# Mutating a minibinder against a Salmonella regulatory protein

The target is a regulatory protein from Salmonella enterica, or possibly one domain of it.

Target sequence: MGSKGANKSFDYNLIKILDAVILSGNAAMAAKKLGITPAAVSLALKRLQSYYPEELFSRGKGGLIPTAKAVDIHQNFSQVMKLVDDTFLCNSKKR

Starting minibinder, 93 residues: PSVREFKRRVLAVAERNLGDLERTLRAVDRWLSENGYRILKVEPDPYADAYPGGAIAVEIDPELLGLEEPAVYLNLDKNGRVVAAEVAEAPAN

Predicted structure:
């Protein structure tokens, strides 16, 4: 029932960090890609996890393995970002 | 003290006391307490994978720092020894 999070504002940085972790396969590489510390990535994932009862990651040998829920969130976010990019395509090359 | 000065000082304490986890934790806890900061909790971080042993997160009361969920991370080698420290905060809204 966290749907009323408008006053606590959804933090799009958490989703960007989720995306980087899923694409990189571990928090350390995501941190490098994002230009922040691995600890900052970890705290962001902890905060993101607090919004969901389902585990978003499990640990594997090479890092973090996203669960089906994390992949679902990532895919939904990717579609939103694609829509944003497509909206600006005619007016600018790339931002 | 400024956030930058806080980070520098607490990290200096941790870095002077690397090795045994209990020793490092006591040194950081003592410094925080003596300087008016309060630990909210100490726990393993489930997402840390930069170091083979993961990390222990020392979460600090954000009211005194003006940071979003500040923590001192004690990074562990494969034997559970503290080999590095860092200060982090969750992304702000």

The target's site is mostly helical, centered on the stretch from Pro38 to Arg47, with Asn26, Ala27, Ala28, Arg59 and Leu64 also contributing. The binder meets it with strands and loops.

Structures and changes in binding all come from a prediction model, with nothing measured in the lab. Each variant is built on, and compared with, the best design so far, called the working design.

## A48Q/E86W/A88L

The binder's Ala48 makes a backbone hydrogen bond to the target's Arg59. Glu86 hydrogen-bonds to the backbone of target Ala39, and Ala88 rests on Ala39 and Leu43. The variant underperforms in silico. It has no reliable pose, perhaps because two larger side chains crowd Ala39.

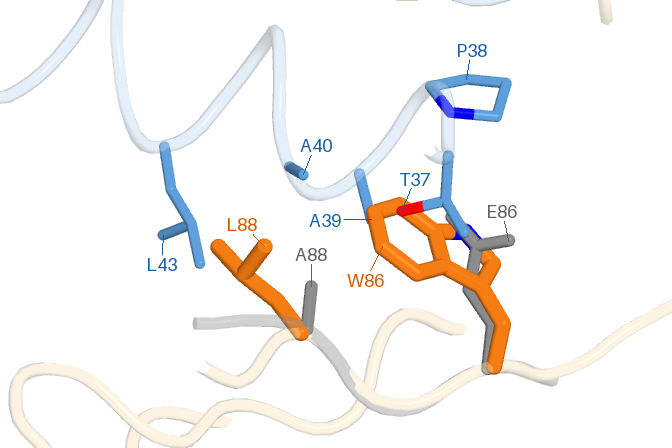
E86W and A88L overlaid on the earlier pose near Ala39 and Leu43, with old side chains gray, new ones orange and target residues blue. Only one of the repeated predictions is pictured each time, with dashes for its possible hydrogen bonds; a bond that most other predictions lack is treated as absent in the text.

## D49W/Y73I/A88M/P91T

Binder Asp49 hydrogen-bonds to the backbone of target Ala27 and Ala28. Tyr73 and Ala88 share the target's Ala39 and Leu43, while Pro91 touches Ile17, Ala44 and Arg47. Together the mutations underperform in silico, leaving placement uncertain. Tryptophan cannot accept hydrogen bonds as aspartate does, which may contribute.

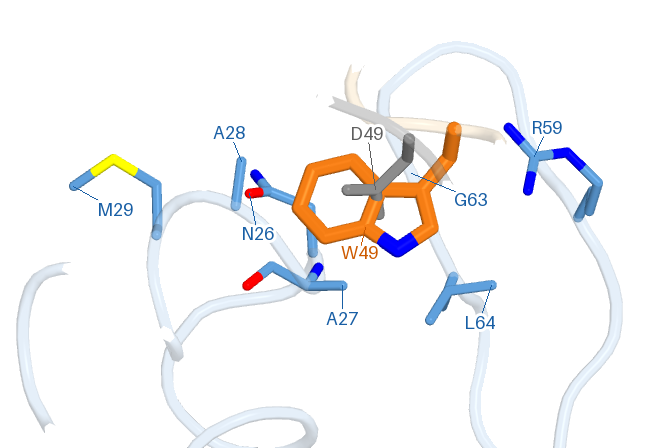
D49W overlaid on the earlier pose, near target Asn26, Ala27 and Ala28.

## E68V/Y73K/A88S/A90I

Binder Glu68 forms a salt bridge with target Arg47, which Ala90 also touches. Tyr73 and Ala88 cover the target's Ala39 and Leu43. This set underperforms in silico, with no dependable pose. Removing an acid and adding lysine probably suits this basic helix poorly.

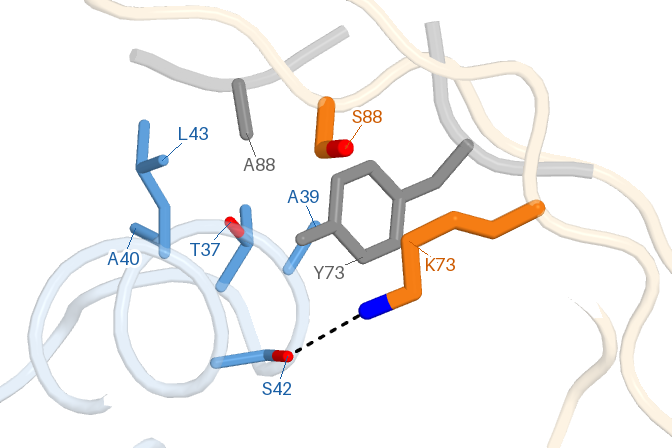
Y73K and A88S beside target Ala39, Ser42 and Leu43.

## D49N/A50Y/E86F/N93Y

Binder Asp49 and Glu86 bond to the target's backbone, Ala50 lies against its Pro38, and Asn93 grazes its Asp11. In silico, the variant underperforms. The model cannot place it firmly, and three new aromatic rings may be hard to accommodate.

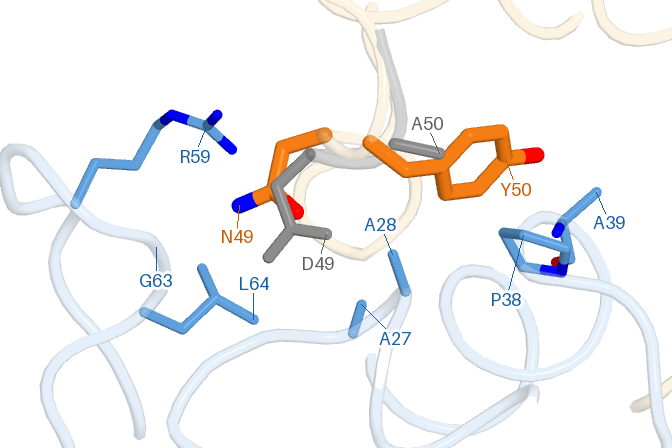
D49N and A50Y overlaid on the earlier pose, near target Ala27, Ala28 and Pro38.

## D45N/D49Q

Binder Asp45 hydrogen-bonds to target Ser42, and Asp49 to the backbone of Ala27 and Ala28. Swapping both for amides underperforms in silico. No clear pose emerges. Amides still form hydrogen bonds, so the lost charge or glutamine's extra length may matter.

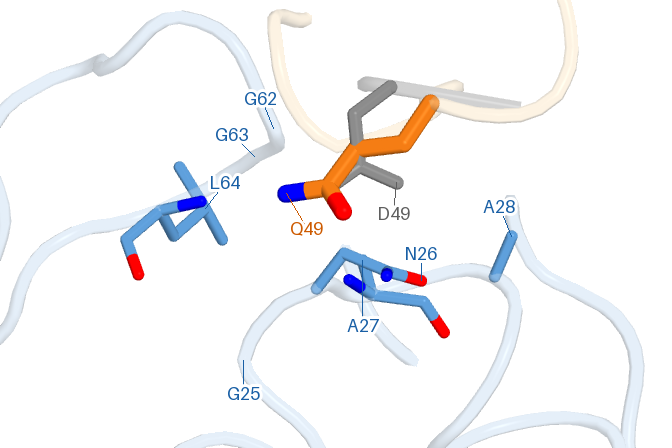
D49Q overlaid on the earlier pose, near target Asn26, Ala27 and Ala28.

## K41R/A48G/A50G/A92V

Binder Lys41 sits near the like-charged target Lys46. Ala48 bonds to the target's Arg59, Ala50 touches Pro38, and Ala92 brushes Asn13. The result is about level in silico, so the working design stays.

Arg41 preserves the charge mismatch, and Gly48 keeps the hydrogen bond, which needs only backbone. Gly50 lets go of Pro38, Val92 makes only glancing contact, and target Leu43 trades binder Ala71 and Tyr73 for Ala90.

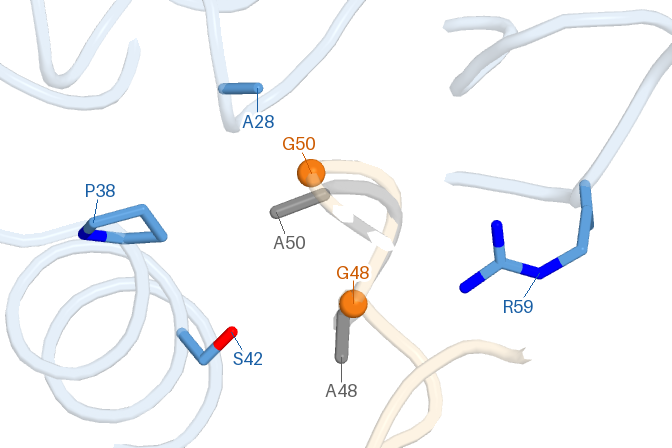
A48G and A50G near target Ala28, Pro38 and Arg59.

## E43D/Y47D/D49I/A90Y

Binder Tyr47 nestles among target Ser42, Leu45, Lys46, Phe57 and Leu64. Glu43 pairs with the target's Lys46, Asp49 bonds to its backbone, and Ala90 touches Arg47. The combination underperforms in silico and lacks a settled pose. Aspartate is probably a poor substitute for a ring in that largely nonpolar patch.

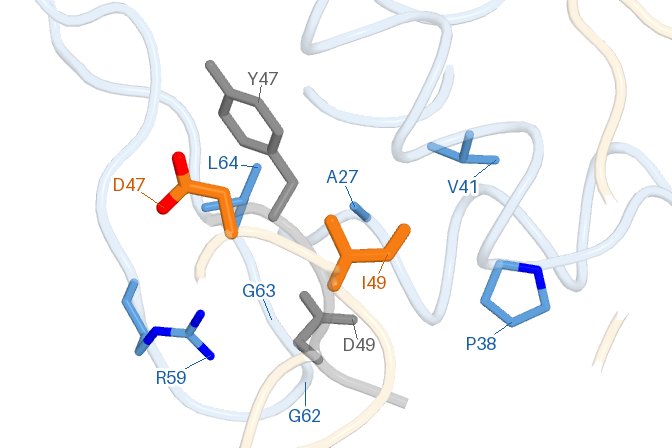
D49I and Y47D near target Ala27, Arg59 and Leu64.

## K41A/D49N/Y73E/E89D

Binder Lys41 neighbors target Lys46, and Asp49 holds Ala27 and Ala28. Tyr73 spans the target's Ala39, Ser42 and Leu43, while Glu89 skims Ala40 and Leu43. This variant underperforms in silico, its position unresolved. Any relief from removing Lys41 may be outweighed by putting a charge where Tyr73 packed.

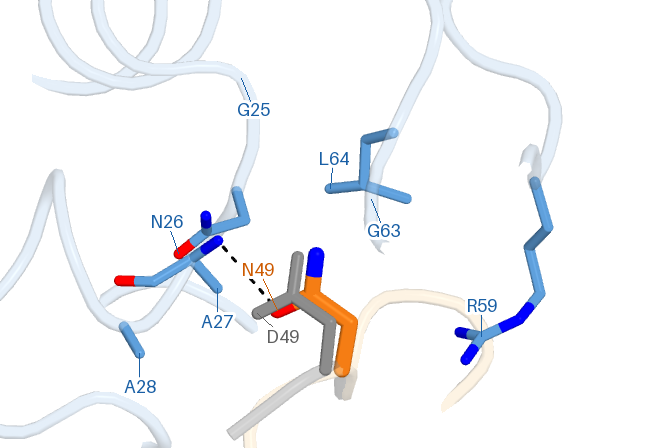
D49N beside target Asn26, Ala27 and Ala28.

## K41N/D45S/A71I/Y73L

Binder Lys41 faces target Lys46, Asp45 bonds to Ser42, and Ala71 and Tyr73 both touch Leu43. The four mutations underperform in silico, yielding no trustworthy pose. Serine may be too short to replace Asp45, or the branched side chains may fit Leu43 badly.

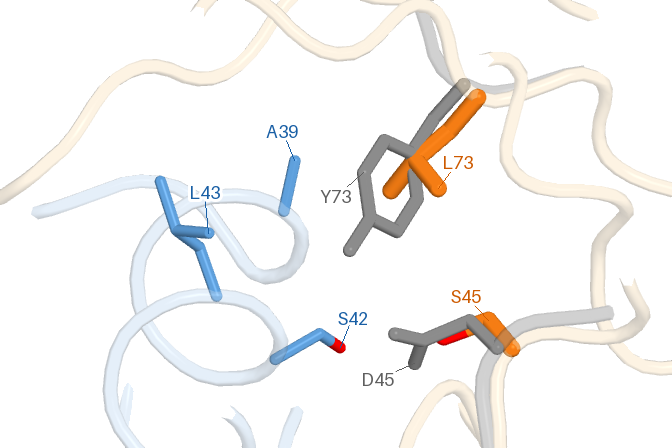
Y73L and D45S near target Ala39, Ser42 and Leu43.

## K41L/A48H

Binder Lys41 lies by target Lys46, and Ala48 bonds through its backbone to Arg59. The pair underperforms in silico, without a convincing pose. Glycine was tolerated at 48, whereas variants with glutamine or histidine lose ground, hinting at limited room.

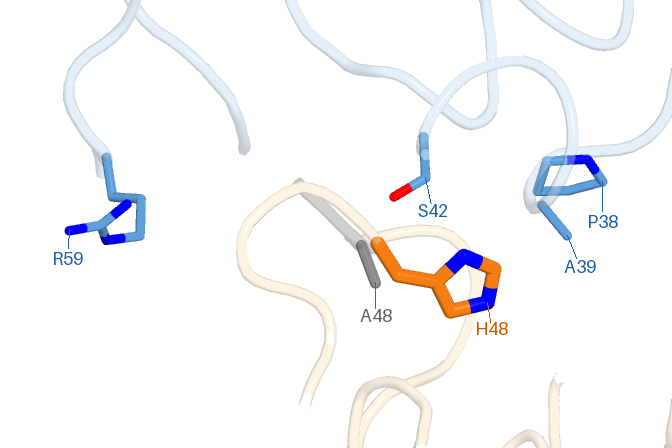
A48H near target Pro38, Ser42 and Arg59.

## K41G/E43M/A71G/E86Q

Binder Lys41 and Glu43 flank target Lys46, Ala71 touches Leu43, and Glu86 bonds to Ala39. In silico it is roughly a tie, and the working design is unchanged. The pose is uncertain, so this is weak evidence that these side chains are dispensable.

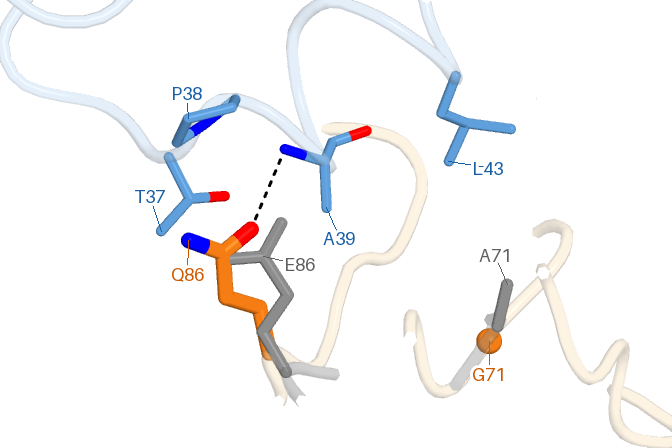
E86Q and A71G near target Ala39 and Leu43.

## V10L/A57E

Neither binder Val10, in the first helix, nor Ala57, in the second strand, has a steady target contact. The variant outperforms in silico and becomes the working design.

Glu57 packs against target Lys46 and forms a salt bridge, joining binder Glu43 and Glu59 around that charge. This is the likeliest explanation, though Leu10, still out of contact, could help the fold. Elsewhere, binder Ala90 takes over target Leu43 from Ala71 and Tyr73, and Pro91 leaves Ala44.

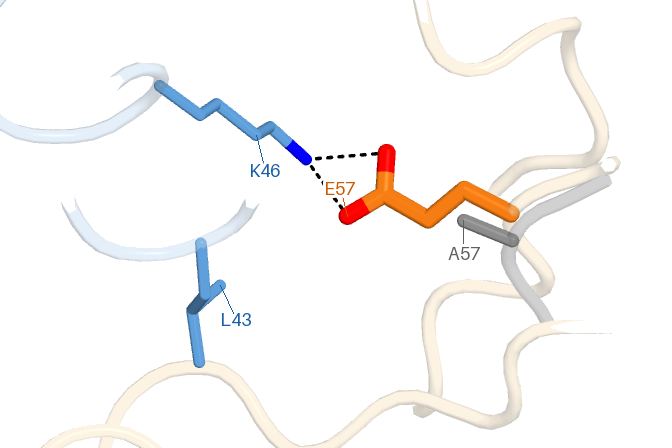
A57E beside target Leu43 and Lys46.

## P46V/D49Y/E89V

Binder Pro46 makes a backbone hydrogen bond to target Arg59, Asp49 holds Ala27 and Ala28, and Glu89 brushes Leu43. The variant underperforms badly in silico, with no firm pose. Losing both proline's rigidity and aspartate's hydrogen bonds could unsettle the loop.

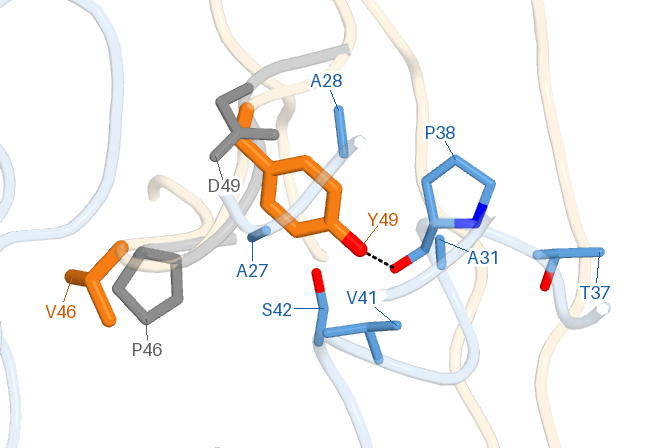
D49Y and P46V near target Ala27, Ala28 and Pro38.

## A50V/E69M

Binder Ala50 touches target Pro38, and Glu69 lies against Leu43 and Arg47. These two mutations underperform in silico. Val50 adds a contact with the target's Ala28, and Met69 adds one with Lys46, so more contact is not enough. Losing an acid beside two basic residues may be the cost.

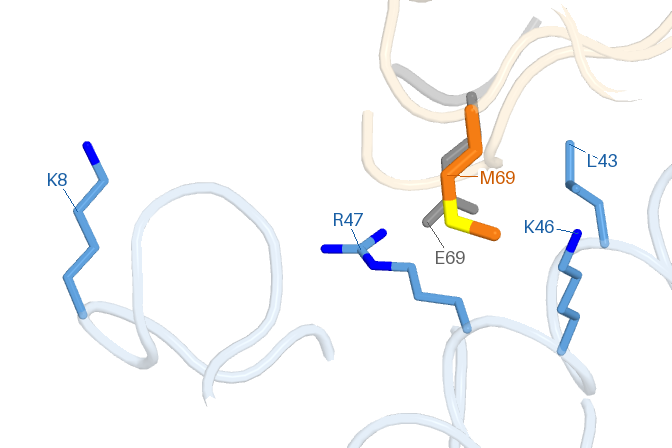
E69M near target Leu43, Lys46 and Arg47.

## K78E/E89W/A90I

Binder Lys78 has no lasting target contact, Glu89 skims target Leu43, and Ala90 packs against Leu43 and Arg47. The trio outperforms in silico, and all three carry forward.

Ile90 offers the same partners more nonpolar surface, and binder Glu69 gains a salt bridge to Arg47. Trp89 only grazes Leu43, and Glu78 stays out of contact. Isoleucine plausibly helps, but it also appeared in the underperforming E68V/Y73K/A88S/A90I, so it guarantees nothing.

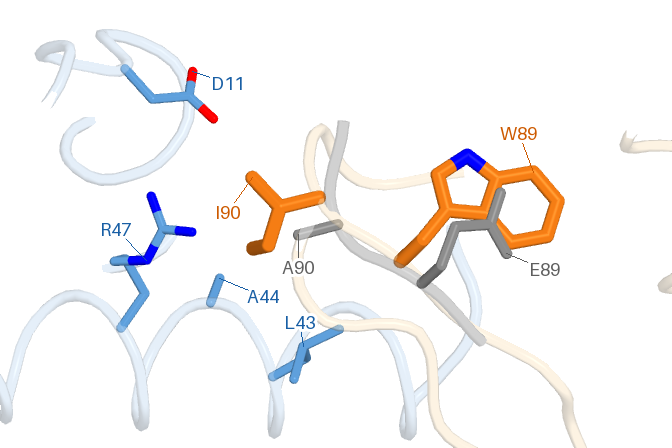
A90I and E89W near target Leu43, Ala44 and Arg47.

## D45W/Y47K/E69A/E86G

Binder Asp45 bonds to target Ser42, Tyr47 packs by Leu45, Lys46 and Leu64, Glu69 pairs with Arg47, and Glu86 bonds to Ala39. In silico, the variant underperforms by a wide margin. Its pose is unreliable. Trading three acids and a ring away, while placing lysine near Lys46, probably costs both packing and charge attraction.

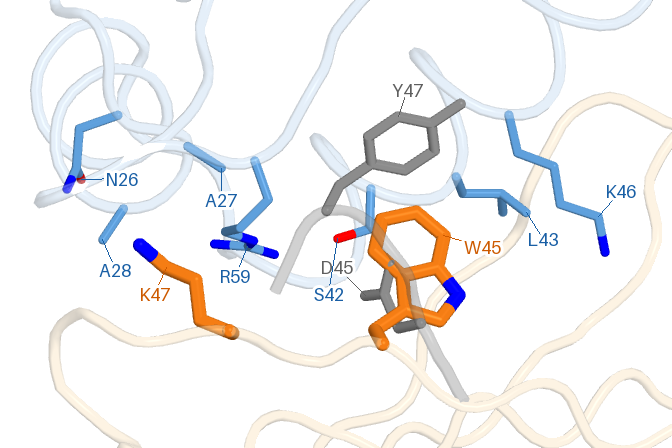
Y47K and D45W overlaid on the earlier pose, near target Ser42, Lys46 and Arg59.

## P70I/N79D/E86S/A92L

Binder Pro70 and Asn79 make no steady target contact. Glu86 bonds to target Ala39, and Ala92 lightly touches Ile17, Ile36 and Ala40. This set outperforms in silico and is the new working design.

Ile70 and Asp79 remain out of contact, and Leu92 just brushes the target's Asn13, Ile17, Ala40 and Ala44. Binder Ala88 gains packing on Leu43, but Ser86 gives up the hydrogen bond and Glu43 loses its salt bridge. The contacts do not clearly explain the gain.

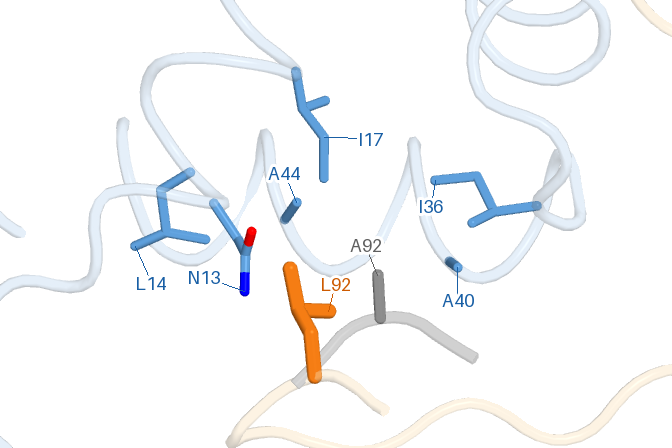
A92L near target Asn13, Ile17, Ala40 and Ala44.

## D49N/E59L/L67P/E68W

Binder Asp49 holds target Ala27 and Ala28, Glu59 pairs with Lys46, and Glu68 with Arg47. Leu67 has no regular partner. The variant underperforms sharply in silico.

Asn49 keeps both backbone hydrogen bonds and adds one to target Asn26, while binder Pro91 gains one to Arg47. However, Leu59 hardly reaches Lys46, and neither Pro67 nor Trp68 holds a contact. The two lost salt bridges are the likeliest cause, though proline could also distort its loop.

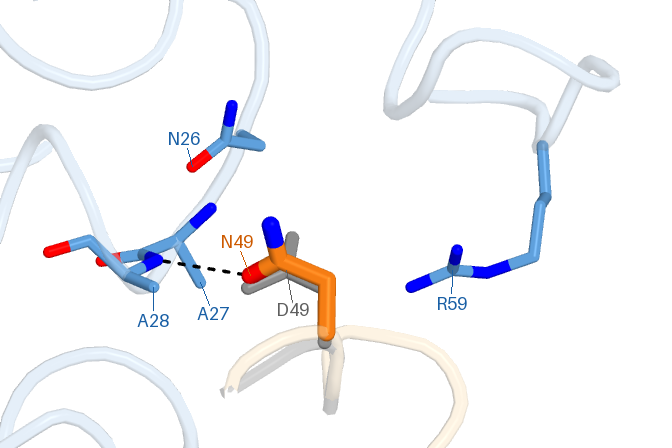
D49N beside target Asn26, Ala27 and Ala28.

## E68S/A88W/P91Q

Binder Glu68 pairs with target Arg47, and Ala88 fits against Ala39, Ala40 and Leu43. Pro91 by now has no steady contact. These mutations underperform heavily in silico, and no credible pose remains. Serine cannot form the salt bridge, and tryptophan probably overfills alanine's space.

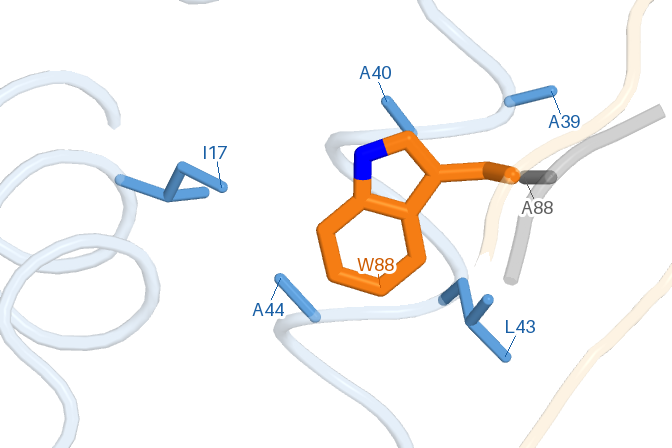
A88W near target Ala39, Ala40 and Leu43.

## The resulting design

The best design combines V10L/A57E, K78E/E89W/A90I and P70I/N79D/E86S/A92L. It far outperforms the start in silico, with a confidently predicted interface.

Final sequence: PSVREFKRRLLAVAERNLGDLERTLRAVDRWLSENGYRILKVEPDPYADAYPGGAIEVEIDPELLGLEEIAVYLNLDEDGRVVAASVAWIPLN

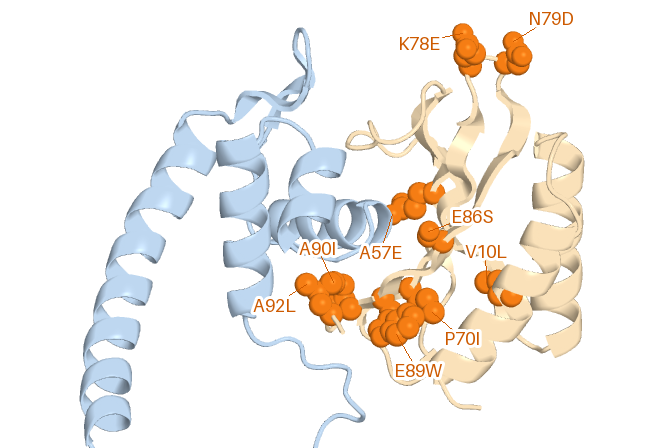
The final complex, with the target pale blue, the binder pale orange and mutated side chains as orange spheres.

## What this target wants

The predictions favor acids facing the target's basic helix: binder Glu57 and Glu59 for Lys46, and Glu68 for Arg47, with Glu69 nearby. They also favor preserving the binder loop from 45 to 50. There, Asp45 bonds to target Ser42, Tyr47 packs against Leu45, Lys46 and Leu64, and the backbones of Pro46 and a small residue at 48 engage Arg59. Asp49 caps the backbone of target Ala27 and Ala28, a role asparagine can also fill in the model, and Ala50 covers Pro38.

Along the target's helix, the favored packing uses binder Tyr73 against Ala39 and Ser42, a small Ala88 against Ala39, Ala40 and Leu43, and a larger nonpolar Ile90 against Leu43 and Arg47.

The predictions argue against bulk at 48, 49 and 88, charge in place of Tyr47 or Tyr73, and removing the acids at 59 and 68. Every variant changes several residues, so these preferences are inferred from combinations.